Interviewer: The target is CinA C-terminal domain-containing protein.

Target sequence: MFTNIPGASKVFERGIVCYSNQAKIDLLNVERKSLEIHGAVSENVVKQLAYNIRTLSNVDIGIGISGIAGPTGGTPEKPVGTVYIGFSTEEETQANRFDFNADRILFKKLVLEKIIEHLEQLVKIN

Starting binder: MKEEIREMFELFEKGFEKAEELIEKMKEEESDEKEVKFSLPVDPSLPKGDGIIIFFVEIDEYSDFEDYVLEVEIKDGYLIIKIIRLKR

The predicted pose of the binder on its target:
């Protein structure tokens, strides 16, 4: 019974992929000190990514994602498969860490599933 | 909404793969271009909702793409990806 809904607003406004810490600073106003202390793959930095993309774009929900898809780049504290996902709304900004045991392709699919789960929760707040 | 968001992300992944291929080509050819863009058609059934979802992805902490940024938008039925070369 699902039908097209006339007058539906945007689901997607914009996205930015930053491959470097300097790009996160320059384009998304991430604090340099936060990157130095916590690293890009961290709760602190993904909260800034999510908050800043939301406020800079003047939208309802911002999402920040930073992780290590592999096959290299991990550390003992943040092995390959580590990801932080941040969500920012007008009411709060939060982030969660996940540790997946997956190759690069499966890793990306698992990240997507977590994003879908959180979006469903946000919509259900009604 | 779940199926539609999944389809949108699958389109993003397709676009990102193409973008990374183009970045590799630009590096191999030592291109001076500061900006390259391309577009992929979007399924007209994708919804336009009140909640606007914006993301960015840093899936590979180590990559040779540090001089580049991707800007992503959906406009007029197309996913538009701009590859922007940052200059120091």

Designer: Every structure and every effect on binding here is computed from a model of the interface, not measured.

Interviewer: Do E13K, I23V, P47L and E73I render the binder less effective?

Designer: Yes, less effective, by prediction. Binder helix position 13 loses its salt bridge to target Lys108, and loop position 47 leaves target Val11. Val23 makes no steady contact, while strand residue Ile73 gains target Arg14. Reversing the charge plausibly hurts, but no swap is isolated.

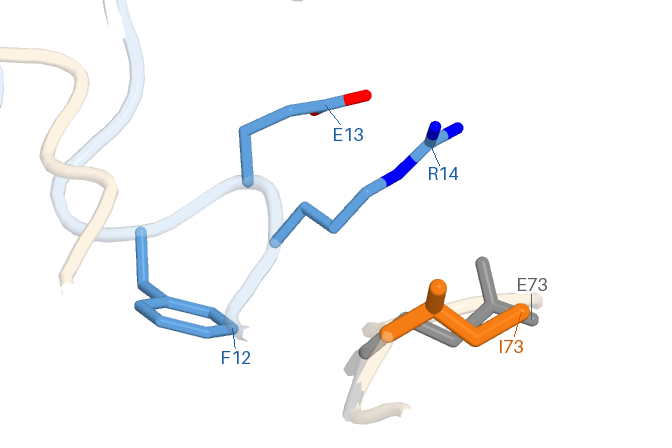
E73I near target Phe12, Glu13 and Arg14, with the old side chain gray, the new orange and target residues blue. Each close-up shows one of several predicted models, with close polar atoms joined by dashes; the text follows the consensus of the predictions, so the two can differ.

Interviewer: Consider E4W. Does it raise, lower or preserve binding?

Designer: It preserves predicted binding. This helix position goes from no steady contact to resting against target Val11, but binder Met8 loses target Phe12, perhaps offsetting the gain.

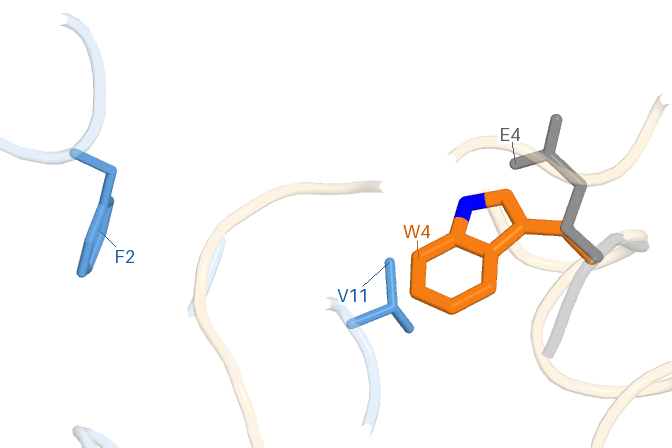
E4W near target Phe2 and Val11.

Interviewer: If the running best acquires F16E, which way would binding move?

Designer: Probably nowhere, the model says. Binder helix residue Phe16 lies against target Val17, whereas glutamate only grazes Val17 and Lys108. The ring seems dispensable.

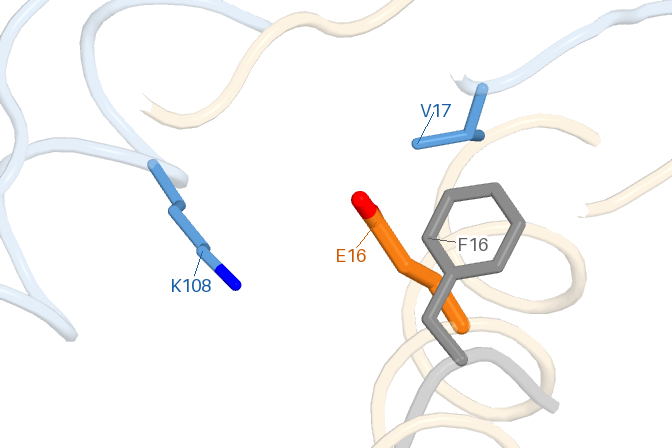
F16E near target Val17 and Lys108.

Interviewer: True or false: the E61Q variant binds less tightly than the running best.

Designer: False; predicted binding is roughly equal. This binder loop position only skims the target with either residue, which may be why its charge matters little here.

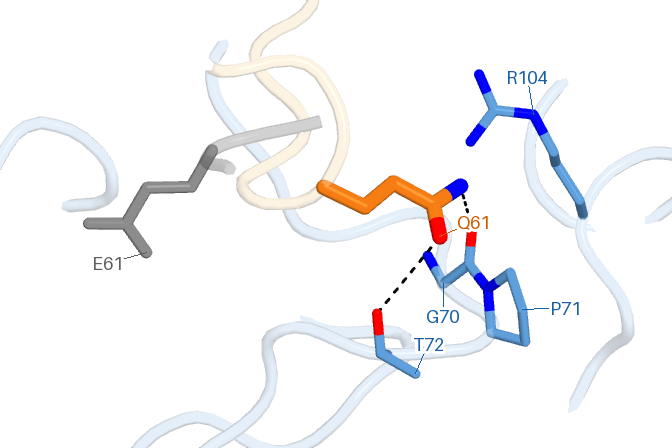
E61Q near target Gly70, Pro71 and Arg104, with the old binder overlaid on the new pose.

Interviewer: True or false: E66S with V72Q changes binding very little.

Designer: False; predicted binding deteriorates. Binder loop position 66 loses its hydrogen bond to target Ser20. Strand position 72 keeps its backbone bond to target Gly15 but leaves target Phe12, and the pose shifts. Either swap could be responsible.

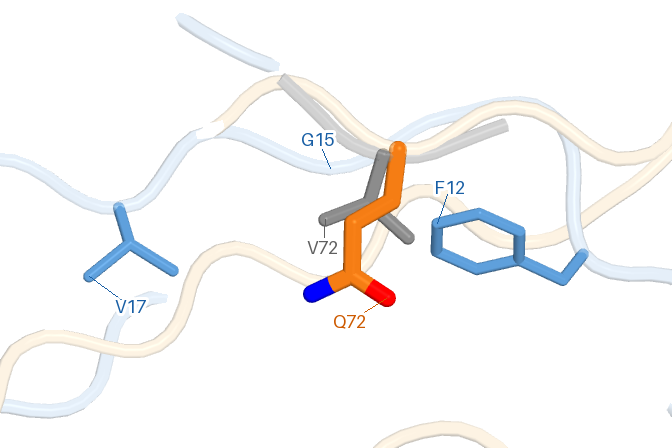
V72Q near target Phe12, Gly15 and Val17.

Interviewer: Do I5L and I54S reduce affinity?

Designer: No, they raise predicted affinity, and this becomes the running best. Binder helix position 5 still meets target Leu119. Strand position 54 gives up close contact with target Glu13, Arg14, Ser57 and Val59, among others. Serine may suit those largely polar surroundings, though the contacts don't explain the gain.

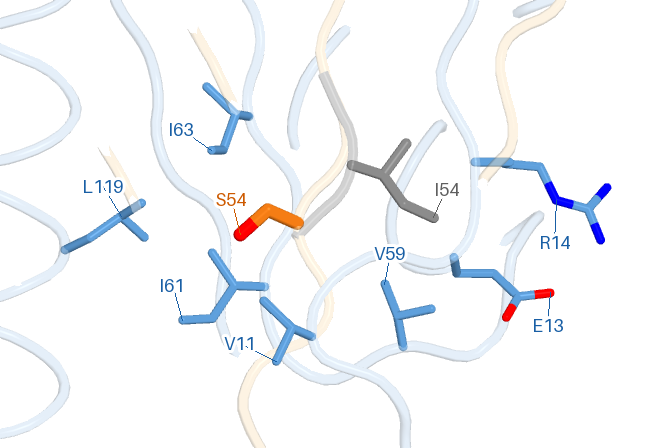
I54S near target Glu13, Arg14, Ile61 and Ile63.

Interviewer: Do F9L, I52P, F56A and V72S render the binder less effective?

Designer: No, more effective in the model, so they carry forward. On the binder, helix residue Leu9 trades target Leu119 for Phe12 and Ile116, and loop residue Pro52 forms backbone bonds with target Asp60 and Ile61. Strand residue Ala56 bonds to the backbone of target Ile63 and Ile65, which phenylalanine was only brushing. Ser72 leaves target Phe12 but adds a bond to Gly15. Smaller side chains may let the strands settle closer; the credit is shared.

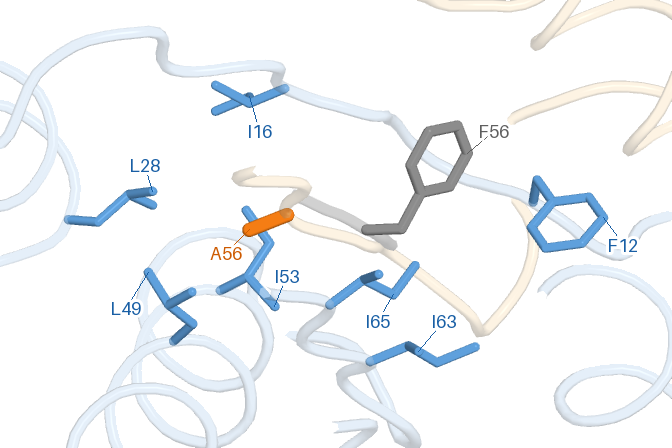
F56A near target Leu28, Ile53, Ile63 and Ile65.

Interviewer: Consider D60E with L70I. Do they raise, lower or preserve binding?

Designer: They lower predicted binding sharply. Binder loop position 60 goes from grazing target Gly67 to lying against Val41 and Ile68, while strand position 70 keeps target Val17 and Tyr19. Elsewhere, binder Lys48 and Asp50 lose backbone bonds to target Val11 and Phe12. The local contacts don't explain the drop.

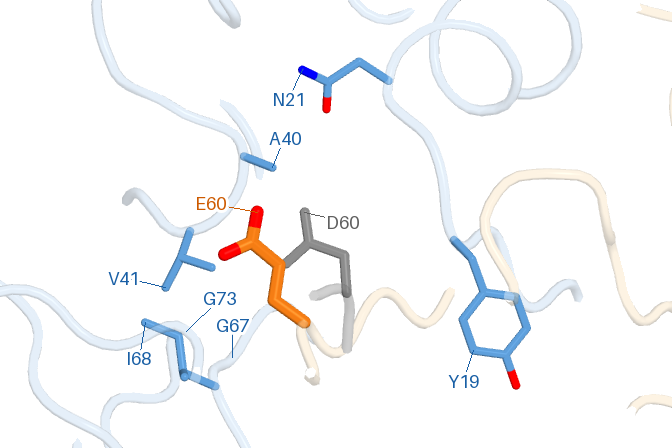
D60E near target Val41, Gly67 and Ile68.

Interviewer: If the running best acquires P47A and E71Q, where would binding go?

Designer: It is expected to stay flat. Binder loop position 47 leaves target Lys10 and Val11, and strand position 71 remains peripheral. Those Lys48 and Asp50 bonds vanish here too, so losing them need not be costly.

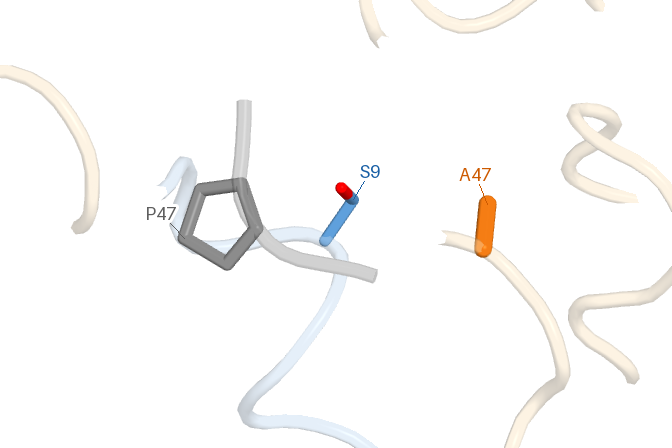
P47A near target Ser9, with the old binder overlaid on the new pose.

Interviewer: True or false: the L5A, P52S, I53L and I59V variant binds less tightly.

Designer: True, much less tightly by prediction. Binder Ser52 keeps proline's contacts, but helix residue Ala5 loses target Val11 and Phe12, and strand residue Val59 loses target Ala69. Leu53, on the same strand, drops its backbone bonds and its contacts with target Val11, Phe12 and Ile63. Thinner hydrophobic packing is a plausible cause.

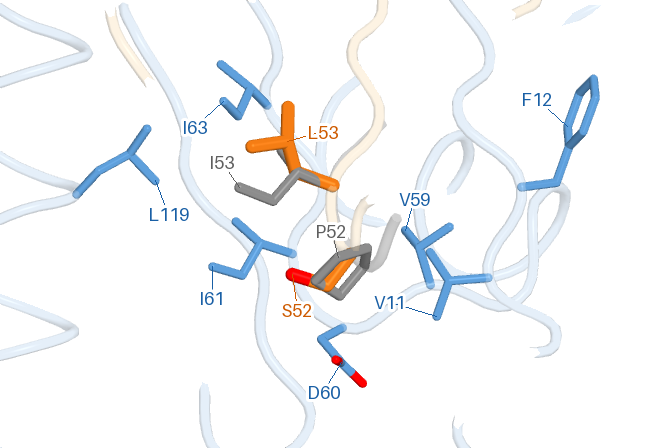
I53L and P52S near target Val11, Phe12, Asp60 and Ile61.

Interviewer: True or false: G49V with F65Y changes binding very little.

Designer: False; predicted binding deteriorates badly. Binder loop position 65 stays against target Tyr19. Where loop residue Gly49 hardly met the target, valine presses on target Val11 and Val123, and neighbouring backbone bonds disappear. The loop may need glycine's flexibility.

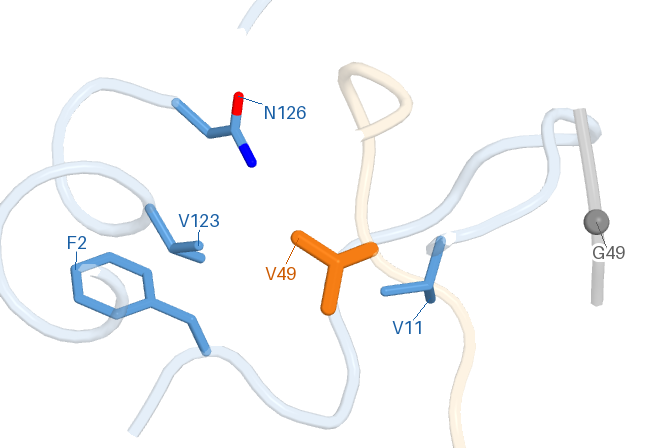
G49V near target Val11 and Val123, with the old binder overlaid on the new pose.

Interviewer: Does E58S reduce affinity?

Designer: No, it raises predicted affinity, giving a new running best. Binder strand residue Glu58 lay against target Lys24; serine hydrogen-bonds to it and keeps the backbone bond to target Ile65. Binder Glu13 and Glu17 also gain salt bridges to target Lys108. A short polar side chain apparently fits better.

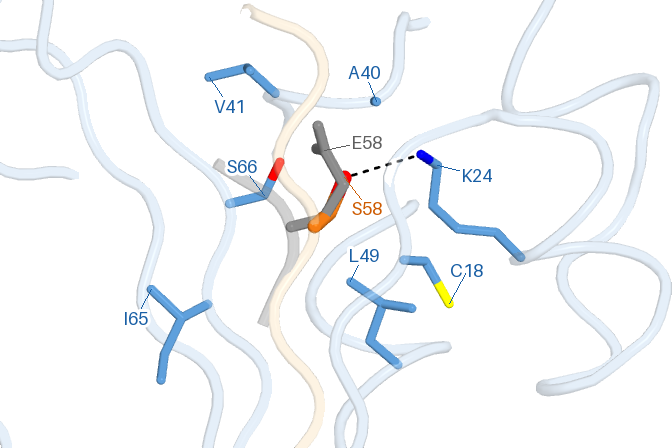
E58S near target Lys24, Ile65 and Ser66.

Interviewer: Do F55I and S63P render the binder less effective?

Designer: Yes, far less, the model predicts. Binder strand position 55 loses target Gly15 but keeps Phe12, Ile63 and its backbone bonds. Loop position 63 has no steady contact either way, though nearby Glu61 loses its bond to target Gly70. The missing ring or a stiffened loop could be responsible.

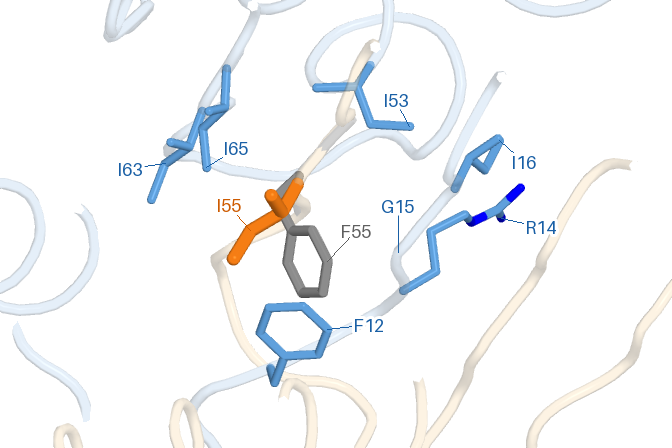
F55I near target Phe12, Gly15 and Ile63.

Interviewer: Consider V57I with D60E. Do they raise, lower or preserve binding?

Designer: They preserve predicted binding. Binder strand position 57 keeps its backbone bonds and adds target Ile65. Loop position 60 keeps its salt bridge to target Lys24 and adds Ala40 and Val41. That casts suspicion on L70I for the earlier drop, though the background differs.

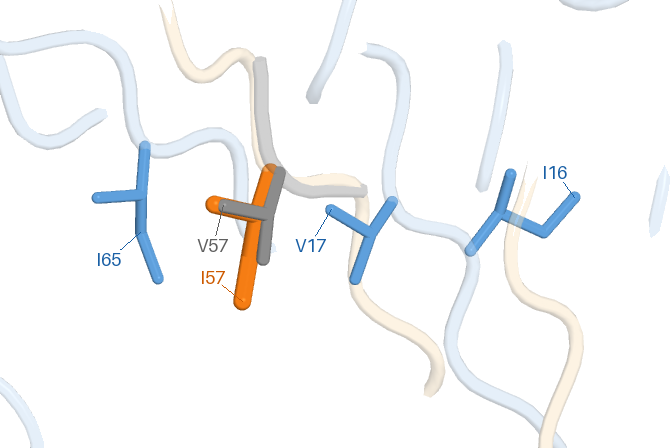
V57I near target Ile16, Val17 and Ile65.

Interviewer: If the running best acquires G49A, which way would binding move?

Designer: Steeply downward, in the prediction. Like glycine, alanine only grazes the target, yet binder Lys48 loses its backbone bond to target Val11, and binder Leu5 leaves target Phe12. With the valine result, this suggests the loop needs a shape that glycine adopts most easily.

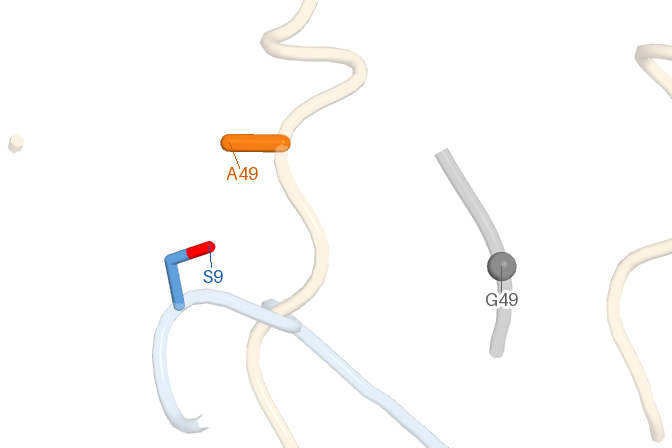
G49A near target Ser9, with the old binder overlaid on the new pose.

Interviewer: True or false: the E17D variant binds less tightly than the running best.

Designer: False; predicted binding is about equal. Either acid at this binder helix position forms a salt bridge with target Lys108, so length seems unimportant.

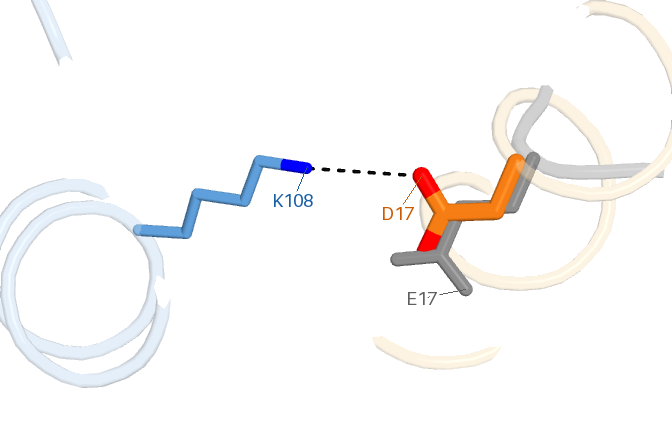
E17D near target Lys108.

Interviewer: Which design is best overall?

Designer: The one carrying I5L, F9L, I52P, I54S, F56A, E58S and V72S. Its modelled interface is confident, and its predicted binding is far better than the starting binder's.

Final binder: MKEELREMLELFEKGFEKAEELIEKMKEEESDEKEVKFSLPVDPSLPKGDGPISFAVSIDEYSDFEDYVLESEIKDGYLIIKIIRLKR

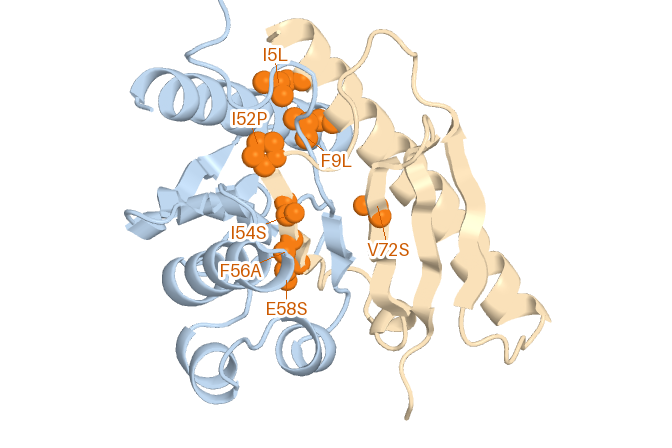
The final complex, with the target pale blue, the binder pale orange and changed side chains as orange spheres.

Interviewer: What does this target want from a binder?

Designer: The predictions favor a binder strand, positions 53 to 59, whose backbone pairs with target Val11 to Cys18 on one side and Ile61 to Ile65 on the other. They favor hydrophobic Ile53 and Phe55, with small residues at 54, 56 and 58, including a serine facing target Lys24.

On the binder's helix, they favor leucines at 5 and 9 against target Phe12 and Ile116, and acids near target Lys108. Binder Leu70 and Ser72 supply further backbone bonds, to target Val17 and Gly15.

The clearest thing to avoid is replacing binder Gly49. Reversing the charge at binder position 13, trimming Leu5, or altering Ile53, Phe55 or Leu70 also looks risky, though those swaps appear only in combinations.